The target is a diguanylate cyclase/phosphodiesterase from Acidithiobacillus, possibly a single domain of it: MIVIHNQRVKSFIGALHSSAPFPALVTEPDAENSCHLGLWLLGEGKLQYGGNAALYRQLQERHARLHALAREAKALYDAGDKKGALQKGMDLERENEKLMALLKQ

The starting minibinder has 94 residues: MSPERRLRRARRKLDDLPTMLQFSAMYIQKYGREYQEARQNGESEEVVQNLKQQVQAYKRGYANTYAEYQRVKRRVARLEAGGDDDDDDDDDDD

The predicted pose of the binder on its target:
Amino acid sequence: MIVIHNQRVKSFIGALHSSAPFPALVTEPDAENSCHLGLWLLGEGKLQYGGNAALYRQLQERHARLHALAREAKALYDAGDKKGALQKGMDLERENEKLMALLKQ
Amino acid sequence: MSPERRLRRARRKLDDLPTMLQFSAMYIQKYGREYQEARQNGESEEVVQNLKQQVQAYKRGYANTYAEYQRVKRRVARLEAGGDDDDDDDDDDD
Repeated sequence: MIVIHNQRVKSFIGALHSSAPFPALVTEPDAENSCHLGLWLLGEGKLQYGGNAALYRQLQERHARLHALAREAKALYDAGDKKGALQKGMDLERENEKLMALLKQ
Repeated sequence: MSPERRLRRARRKLDDLPTMLQFSAMYIQKYGREYQEARQNGESEEVVQNLKQQVQAYKRGYANTYAEYQRVKRRVARLEAGGDDDDDDDDDDD
């Protein structure tokens, strides 16, 4: 789960820099519930972390924020604000690092 | 678009491009280190190849941004000298 998720985050940020095709299930409506990490959080992840309500909520919130940042970056990119898009991509990576740190708890 | 607006637009672009180069360079360095660590640690071929592809994507982004930086530098110099601006953007088909 974590390897696939991180590969997609990196591919998304890379597309902002290189104008390569963007990966699917990142910016689409409701992507949080259909991406690999989203599905895991609703299943096995809920069993693993659901006994710690504060941590599980933080995982859900940071995961949702990750997709929101990706949507913001894509919107800036589509509007031609490439510098802003790249800066938002840095915010996206930092948020992903925080999410990964929570998952190690 | 007026000559003054063209020059202001070109100058803003010129001011932004070094920062965009810095962003790409940071990711080249970061994922380059991750790539070497993955190789040293004997991580799967899939993980290693994915990191290599990411480094190459940022290198392409850097190269494209650098070429744009050189083009915009020349355009600003022409506009400041009162020269003609054809709006010669590599994104255009002409």

The site is largely helical. The binder's first helix runs along target Lys83, Leu86, Met90 and Glu93, while its second meets target Gln7, Lys10, Ile13 and His17. Every structure and outcome here comes from computation, not from an assay. Each design mutates the template, the best binder so far.

Q: Tell me if Met20 to His with Ala57 to Tyr compromises binding.

A: Yes, predicted binding is severely compromised, and no reliable pose emerges. Met20 lies against target Lys82, Lys83 and Leu86, where polar histidine may fit poorly. Tyrosine could also crowd target Gly14, which Ala57 only grazes.

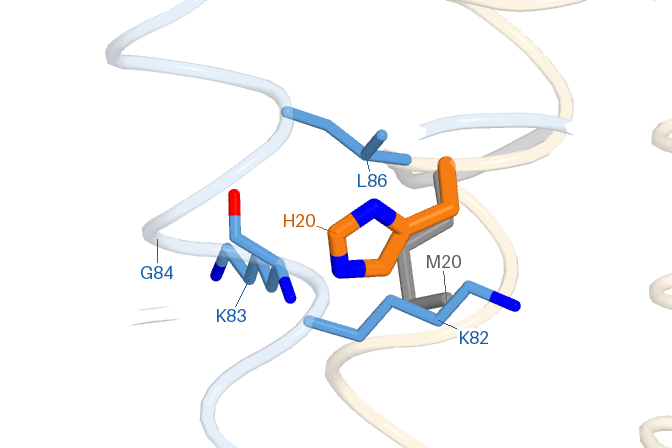
Met20 to His on the template's pose, near target Lys82, Lys83 and Leu86, with the old side chain gray, the new orange and target residues blue. Here and below, any dashes link polar atoms that lie close in one sampled model; only those that persist from model to model count as bonds in the text.

Q: Briefly: Thr19 to Gln, Asn50 to Gln, Arg60 to Leu, and binding?

A: They impair predicted binding and leave the pose uncertain. Thr19 rests on target Lys83 and Asn50 on target Gln7, so longer side chains may fit less neatly. Arg60 hardly reaches the target.

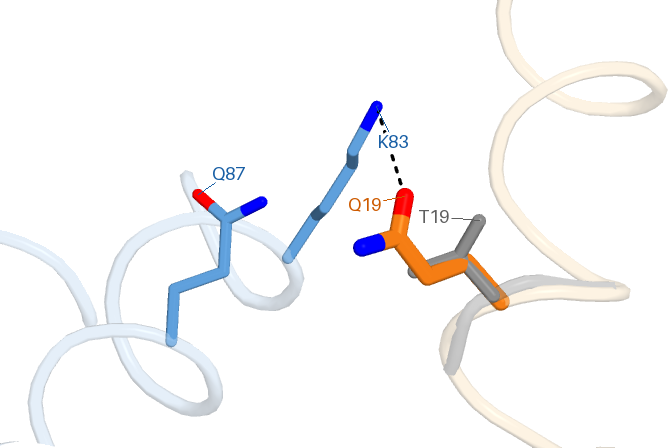
Thr19 to Gln, with target Lys83 and Gln87.

Q: Following Met26 to Phe, Tyr31 to Phe and Glu46 to Gly, how does the binder compare with the template?

A: It is predicted to bind worse, with no dependable pose. Phenylalanine cannot make Tyr31's hydrogen bond to target Glu93, and is stiffer than Met26 against target Met90. Glycine may also loosen the second helix.

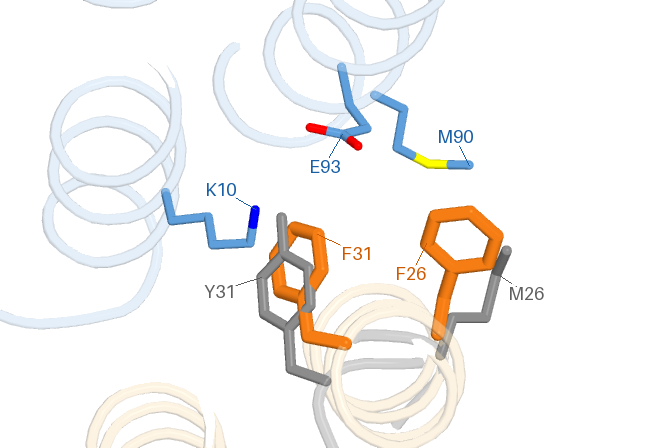
Tyr31 to Phe and Met26 to Phe, with target Lys10, Met90 and Glu93.

Q: Might Ser24 to Arg, Tyr27 to Trp and Gly61 to Ala be expected to weaken binding?

A: Yes, much poorer binding is expected, and the binder's placement is unclear. Ser24 hydrogen-bonds to target His17, and Tyr27 sits among target Ile13, His17, Met90 and Glu93. All three replacements are larger, so crowding is plausible.

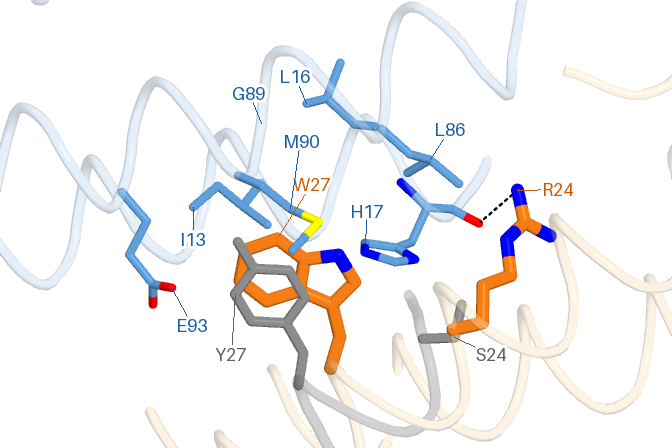
Tyr27 to Trp and Ser24 to Arg, with target Ile13, His17, Met90 and Glu93.

Q: Do Phe23 to Ile, Tyr27 to Phe and Ala63 to Pro undermine what the template does well?

A: No, they greatly improve predicted binding, and this becomes the template. Ile23 keeps the contacts with target Leu86, Gln87 and Met90. Phe27 gives up a hydrogen bond to target Glu93 but keeps its neighbors, and binder Tyr31 now packs against that glutamate. Pro63 makes no steady contact. The largely nonpolar patch may suit the new pair, though no mutation is tested alone.

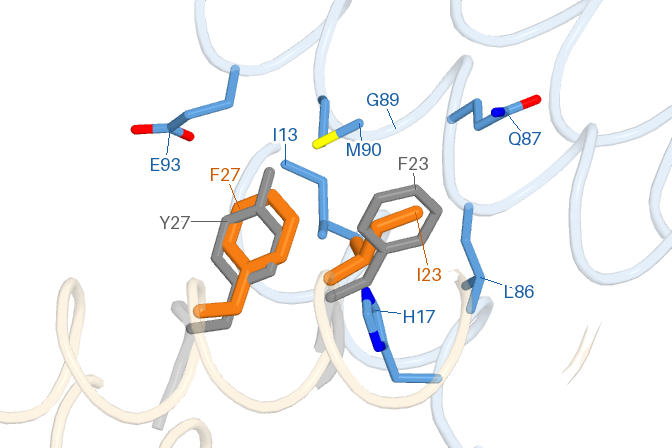
Tyr27 to Phe and Phe23 to Ile, with target Ile13, Leu86, Met90 and Glu93.

Q: Would you be able to tell me whether Ile23 to Asn with Tyr58 to Asn damages the interface?

A: Yes, predicted binding suffers badly, and no convincing pose remains. Small, polar asparagine probably replaces neither Ile23 on target Leu86 and Met90 nor Tyr58 across target Ile13, Gly14 and His17.

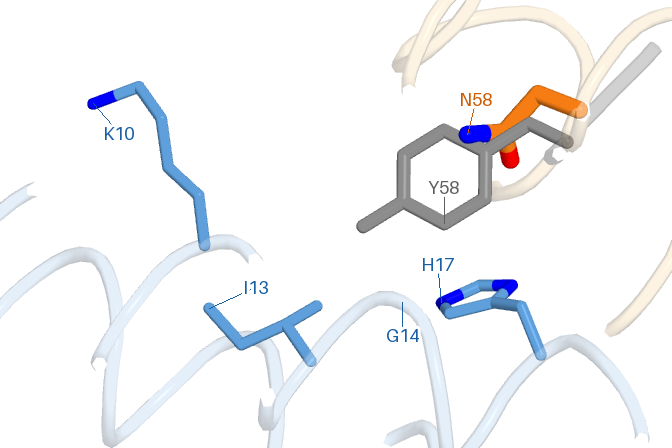
Tyr58 to Asn on the template's pose, with target Ile13, Gly14 and His17.

Q: Tell me if Tyr31 to Trp with Gln54 to Thr compromises binding.

A: It doesn't; it strengthens predicted binding, and both mutations carry forward. Trp31 still lies against target Lys10 and Glu93, though without tyrosine's hydrogen bond. Thr54 stays on target Lys10 and hydrogen-bonds to target Gln7 instead of Ser11. The broader ring may cover the flanking side chains better, but the contacts alone don't explain the gain.

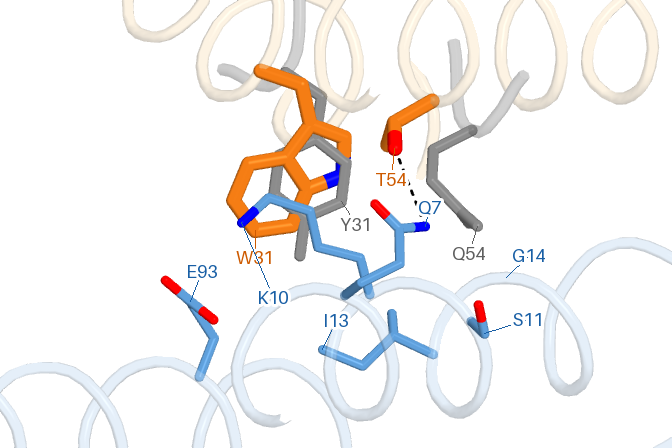
Tyr31 to Trp and Gln54 to Thr, with target Gln7, Lys10, Ser11 and Glu93.

Q: Briefly: Thr19 to Leu, Lys30 to Ala, Leu51 to Phe, and binding?

A: They sharply impair predicted binding, leaving the pose unresolved. Alanine cannot form Lys30's salt bridges to target Glu93 and Glu97, a plausible cost. The other mutations add bulk near target Lys83 and Lys10.

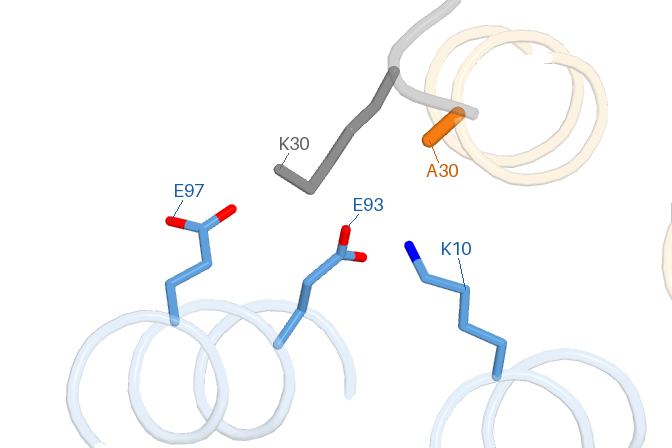
Lys30 to Ala, with target Lys10, Glu93 and Glu97.

Q: Following Glu34 to Trp and Asn50 to Ser, how does the binder compare with the template?

A: It is predicted to bind far worse, with no trustworthy pose. Glu34 sits near the like-charged target Glu93, but its salt bridge to target Lys10 may matter more. Asn50 only brushes the target.

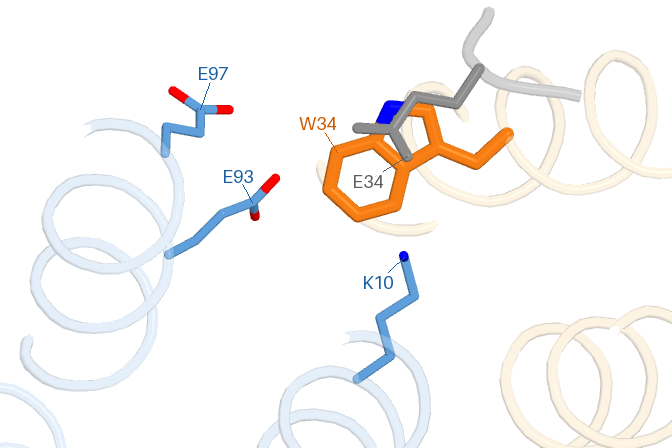
Glu34 to Trp, with target Lys10, Glu93 and Glu97.

Q: Might Asp16 to Glu, Phe27 to Tyr and Glu34 to Met be expected to weaken binding?

A: Yes, far weaker binding is expected, and the pose is in doubt. The charge facing target Lys10 disappears, a hydroxyl returns near target Ile13 and Met90, and the acid paired with target Lys83 lengthens. Any could contribute.

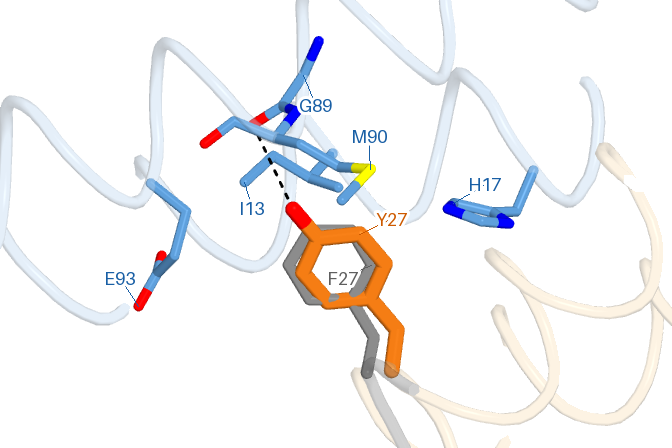
Phe27 to Tyr, with target Ile13, Met90 and Glu93.

Q: Do Met20 to Val, Ser24 to Thr and Thr54 to Gln undermine the template?

A: No, they build on it, improving predicted binding, and this becomes the template. Val20 keeps methionine's contacts. Where Ser24 only skims target His17, Thr24 both hydrogen-bonds and packs against it, perhaps helped by its methyl group. The restored Gln54 lies on target Lys10 and Ser11. Binder Phe27 also reaches target Gly89, and Trp31 reaches target Ile13.

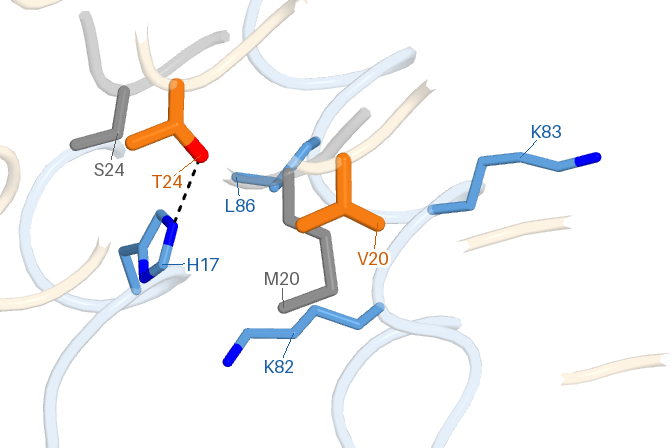
Met20 to Val and Ser24 to Thr, with target His17, Lys82, Lys83 and Leu86.

Q: Would you be able to tell me whether Thr24 to Glu with Glu46 to Tyr damages the interface?

A: Yes, predicted binding suffers. Yet Glu24 holds target His17 and adds a salt bridge to target Lys82, while Tyr46 packs on target Val3 and Gln7. Binder Phe27 leaves target Gly89 and Tyr58 leaves target Leu86, so the additions may cost central fit.

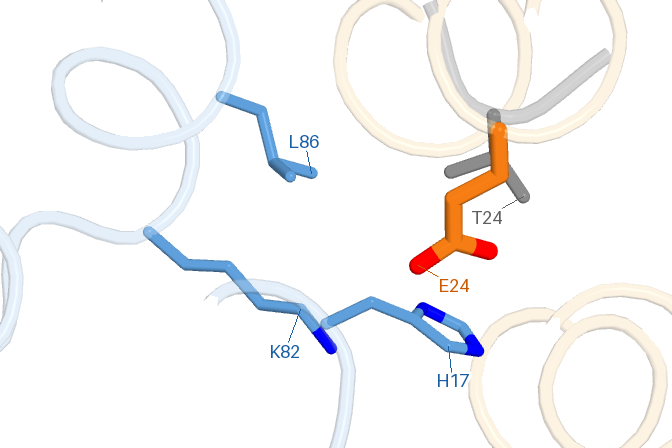
Thr24 to Glu, with target His17, Lys82 and Leu86.

Q: Tell me if Thr24 to Ser, Trp31 to Tyr and Tyr58 to Val compromise binding.

A: Yes, predicted binding weakens. Ser24 keeps only its hydrogen bond to target His17, Tyr31 misses target Ile13, and Val58 retains just target His17. All are smaller, which probably thins the packing.

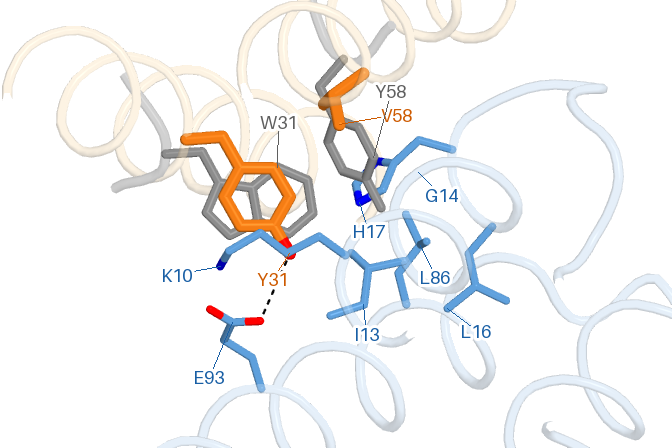
Trp31 to Tyr and Tyr58 to Val, with target Lys10, Ile13, His17 and Glu93.

Q: Briefly: Thr24 to Met, Trp31 to Asn, and binding?

A: They impair predicted binding. Met24 reaches target Leu86 but cannot keep the hydrogen bond to target His17. Asn31 hydrogen-bonds to target Lys10, apparently poor compensation for a ring spanning target Lys10, Ile13 and Glu93.

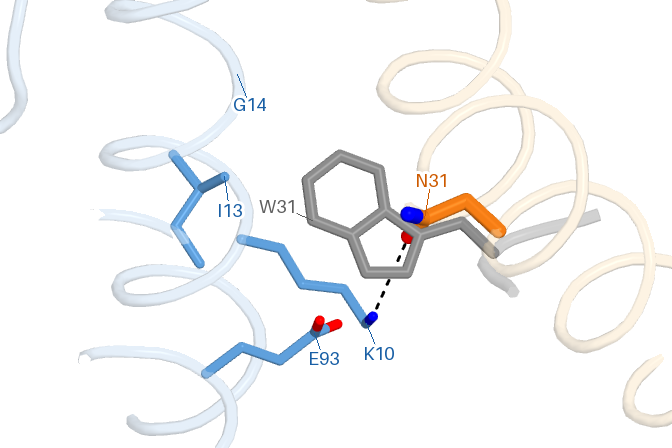
Trp31 to Asn, with target Lys10, Ile13 and Glu93.

Q: Following Thr24 to Ser, Glu46 to Ile and Tyr58 to His, how does the binder compare with the template?

A: It is predicted to bind much worse. Ser24 scarcely meets target His17, Ile46 loses the backbone hydrogen bond to target Gln7, and His58 packs only on target Gly14. Loosening both holds on His17 may be especially costly.

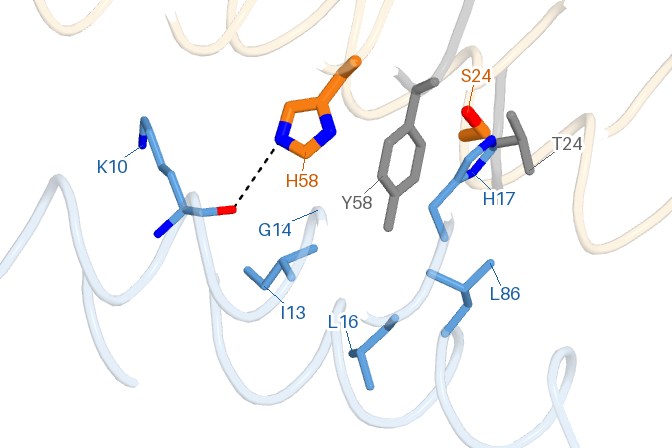
Tyr58 to His and Thr24 to Ser, with target Ile13, Gly14 and His17.

Q: Might Ile23 to Leu, Phe27 to Leu and Tyr58 to Met be expected to weaken binding?

A: No; predicted binding is similar, and the template stays. Leu23 loses target Met90, Leu27 touches target His17 and Met90, and Met58 keeps only target His17. Fewer contacts don't explain the tie, though sizeable nonpolar side chains may substitute adequately.

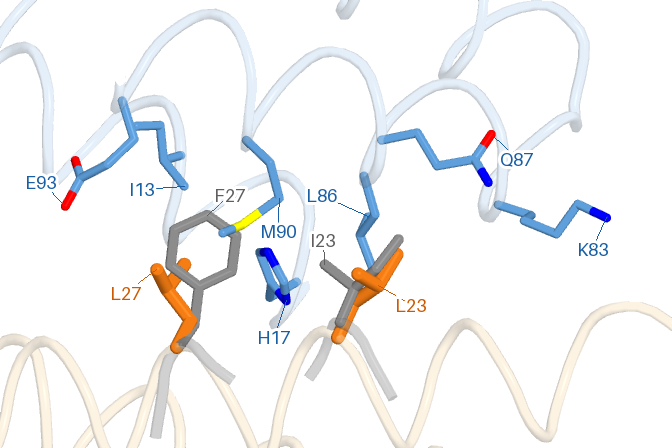
Phe27 to Leu and Ile23 to Leu, with target His17, Leu86 and Met90.

Q: Do Asp16 to Tyr, Lys30 to Leu and Glu46 to Asp undermine the template?

A: Yes, predicted binding falls steeply and the pose shifts. Tyr16 and Leu30 still touch the target but forfeit the salt bridges to its Lys83, Glu93 and Glu97, while Asp46 loses hold of target Gln7. Those charge pairs may keep the first helix in register.

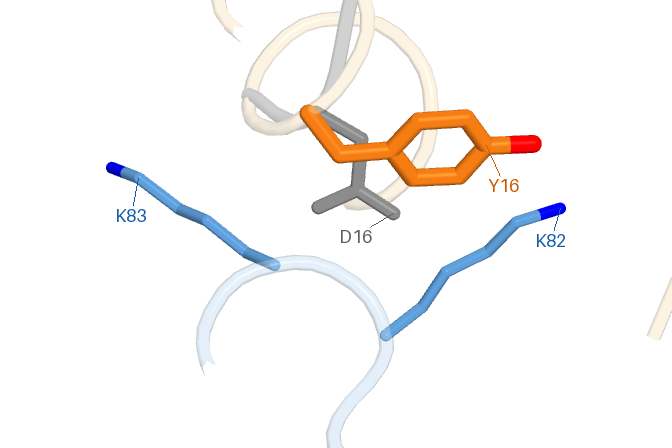
Asp16 to Tyr, with the old binder laid onto the new pose, near target Lys82 and Lys83.

The best design is the last template, with a confidently modelled interface and far better predicted binding than the start. It carries Val20, Ile23, Thr24, Phe27, Trp31 and Pro63: MSPERRLRRARRKLDDLPTVLQITAMFIQKWGREYQEARQNGESEEVVQNLKQQVQAYKRGYPNTYAEYQRVKRRVARLEAGGDDDDDDDDDDD

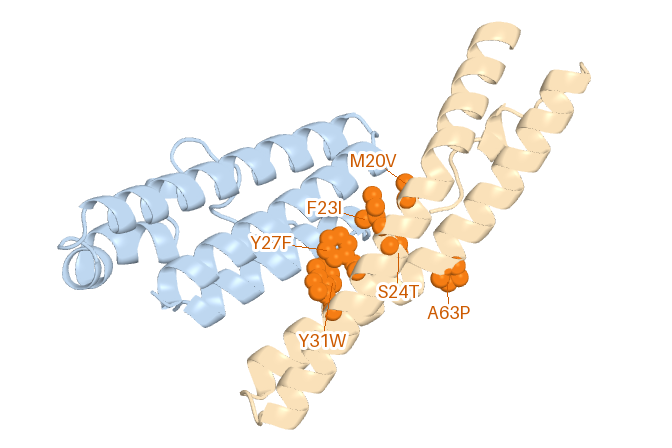
The final complex, target pale blue and binder pale orange, with side chains that differ from the start as orange spheres.

What does this target want? Since mutations come in groups, each preference is an inference. The predictions favor nonpolar binder residues at 20, 23 and 27 against target Leu86, Met90 and Ile13, with Thr24 on target His17. They favor a broad ring at 31 between target Lys10 and Glu93, and Tyr58 across target Ile13 and His17, although methionine is tolerated there alongside Leu23 and Leu27.

Around this core, they favor keeping binder Asp16, Lys30 and Glu34 paired with target Lys83, Glu93/Glu97 and Lys10, respectively. They disfavor removing those charges, putting small polar residues at 23, 31 or 58, and placing long side chains at 24, even ones that add contacts.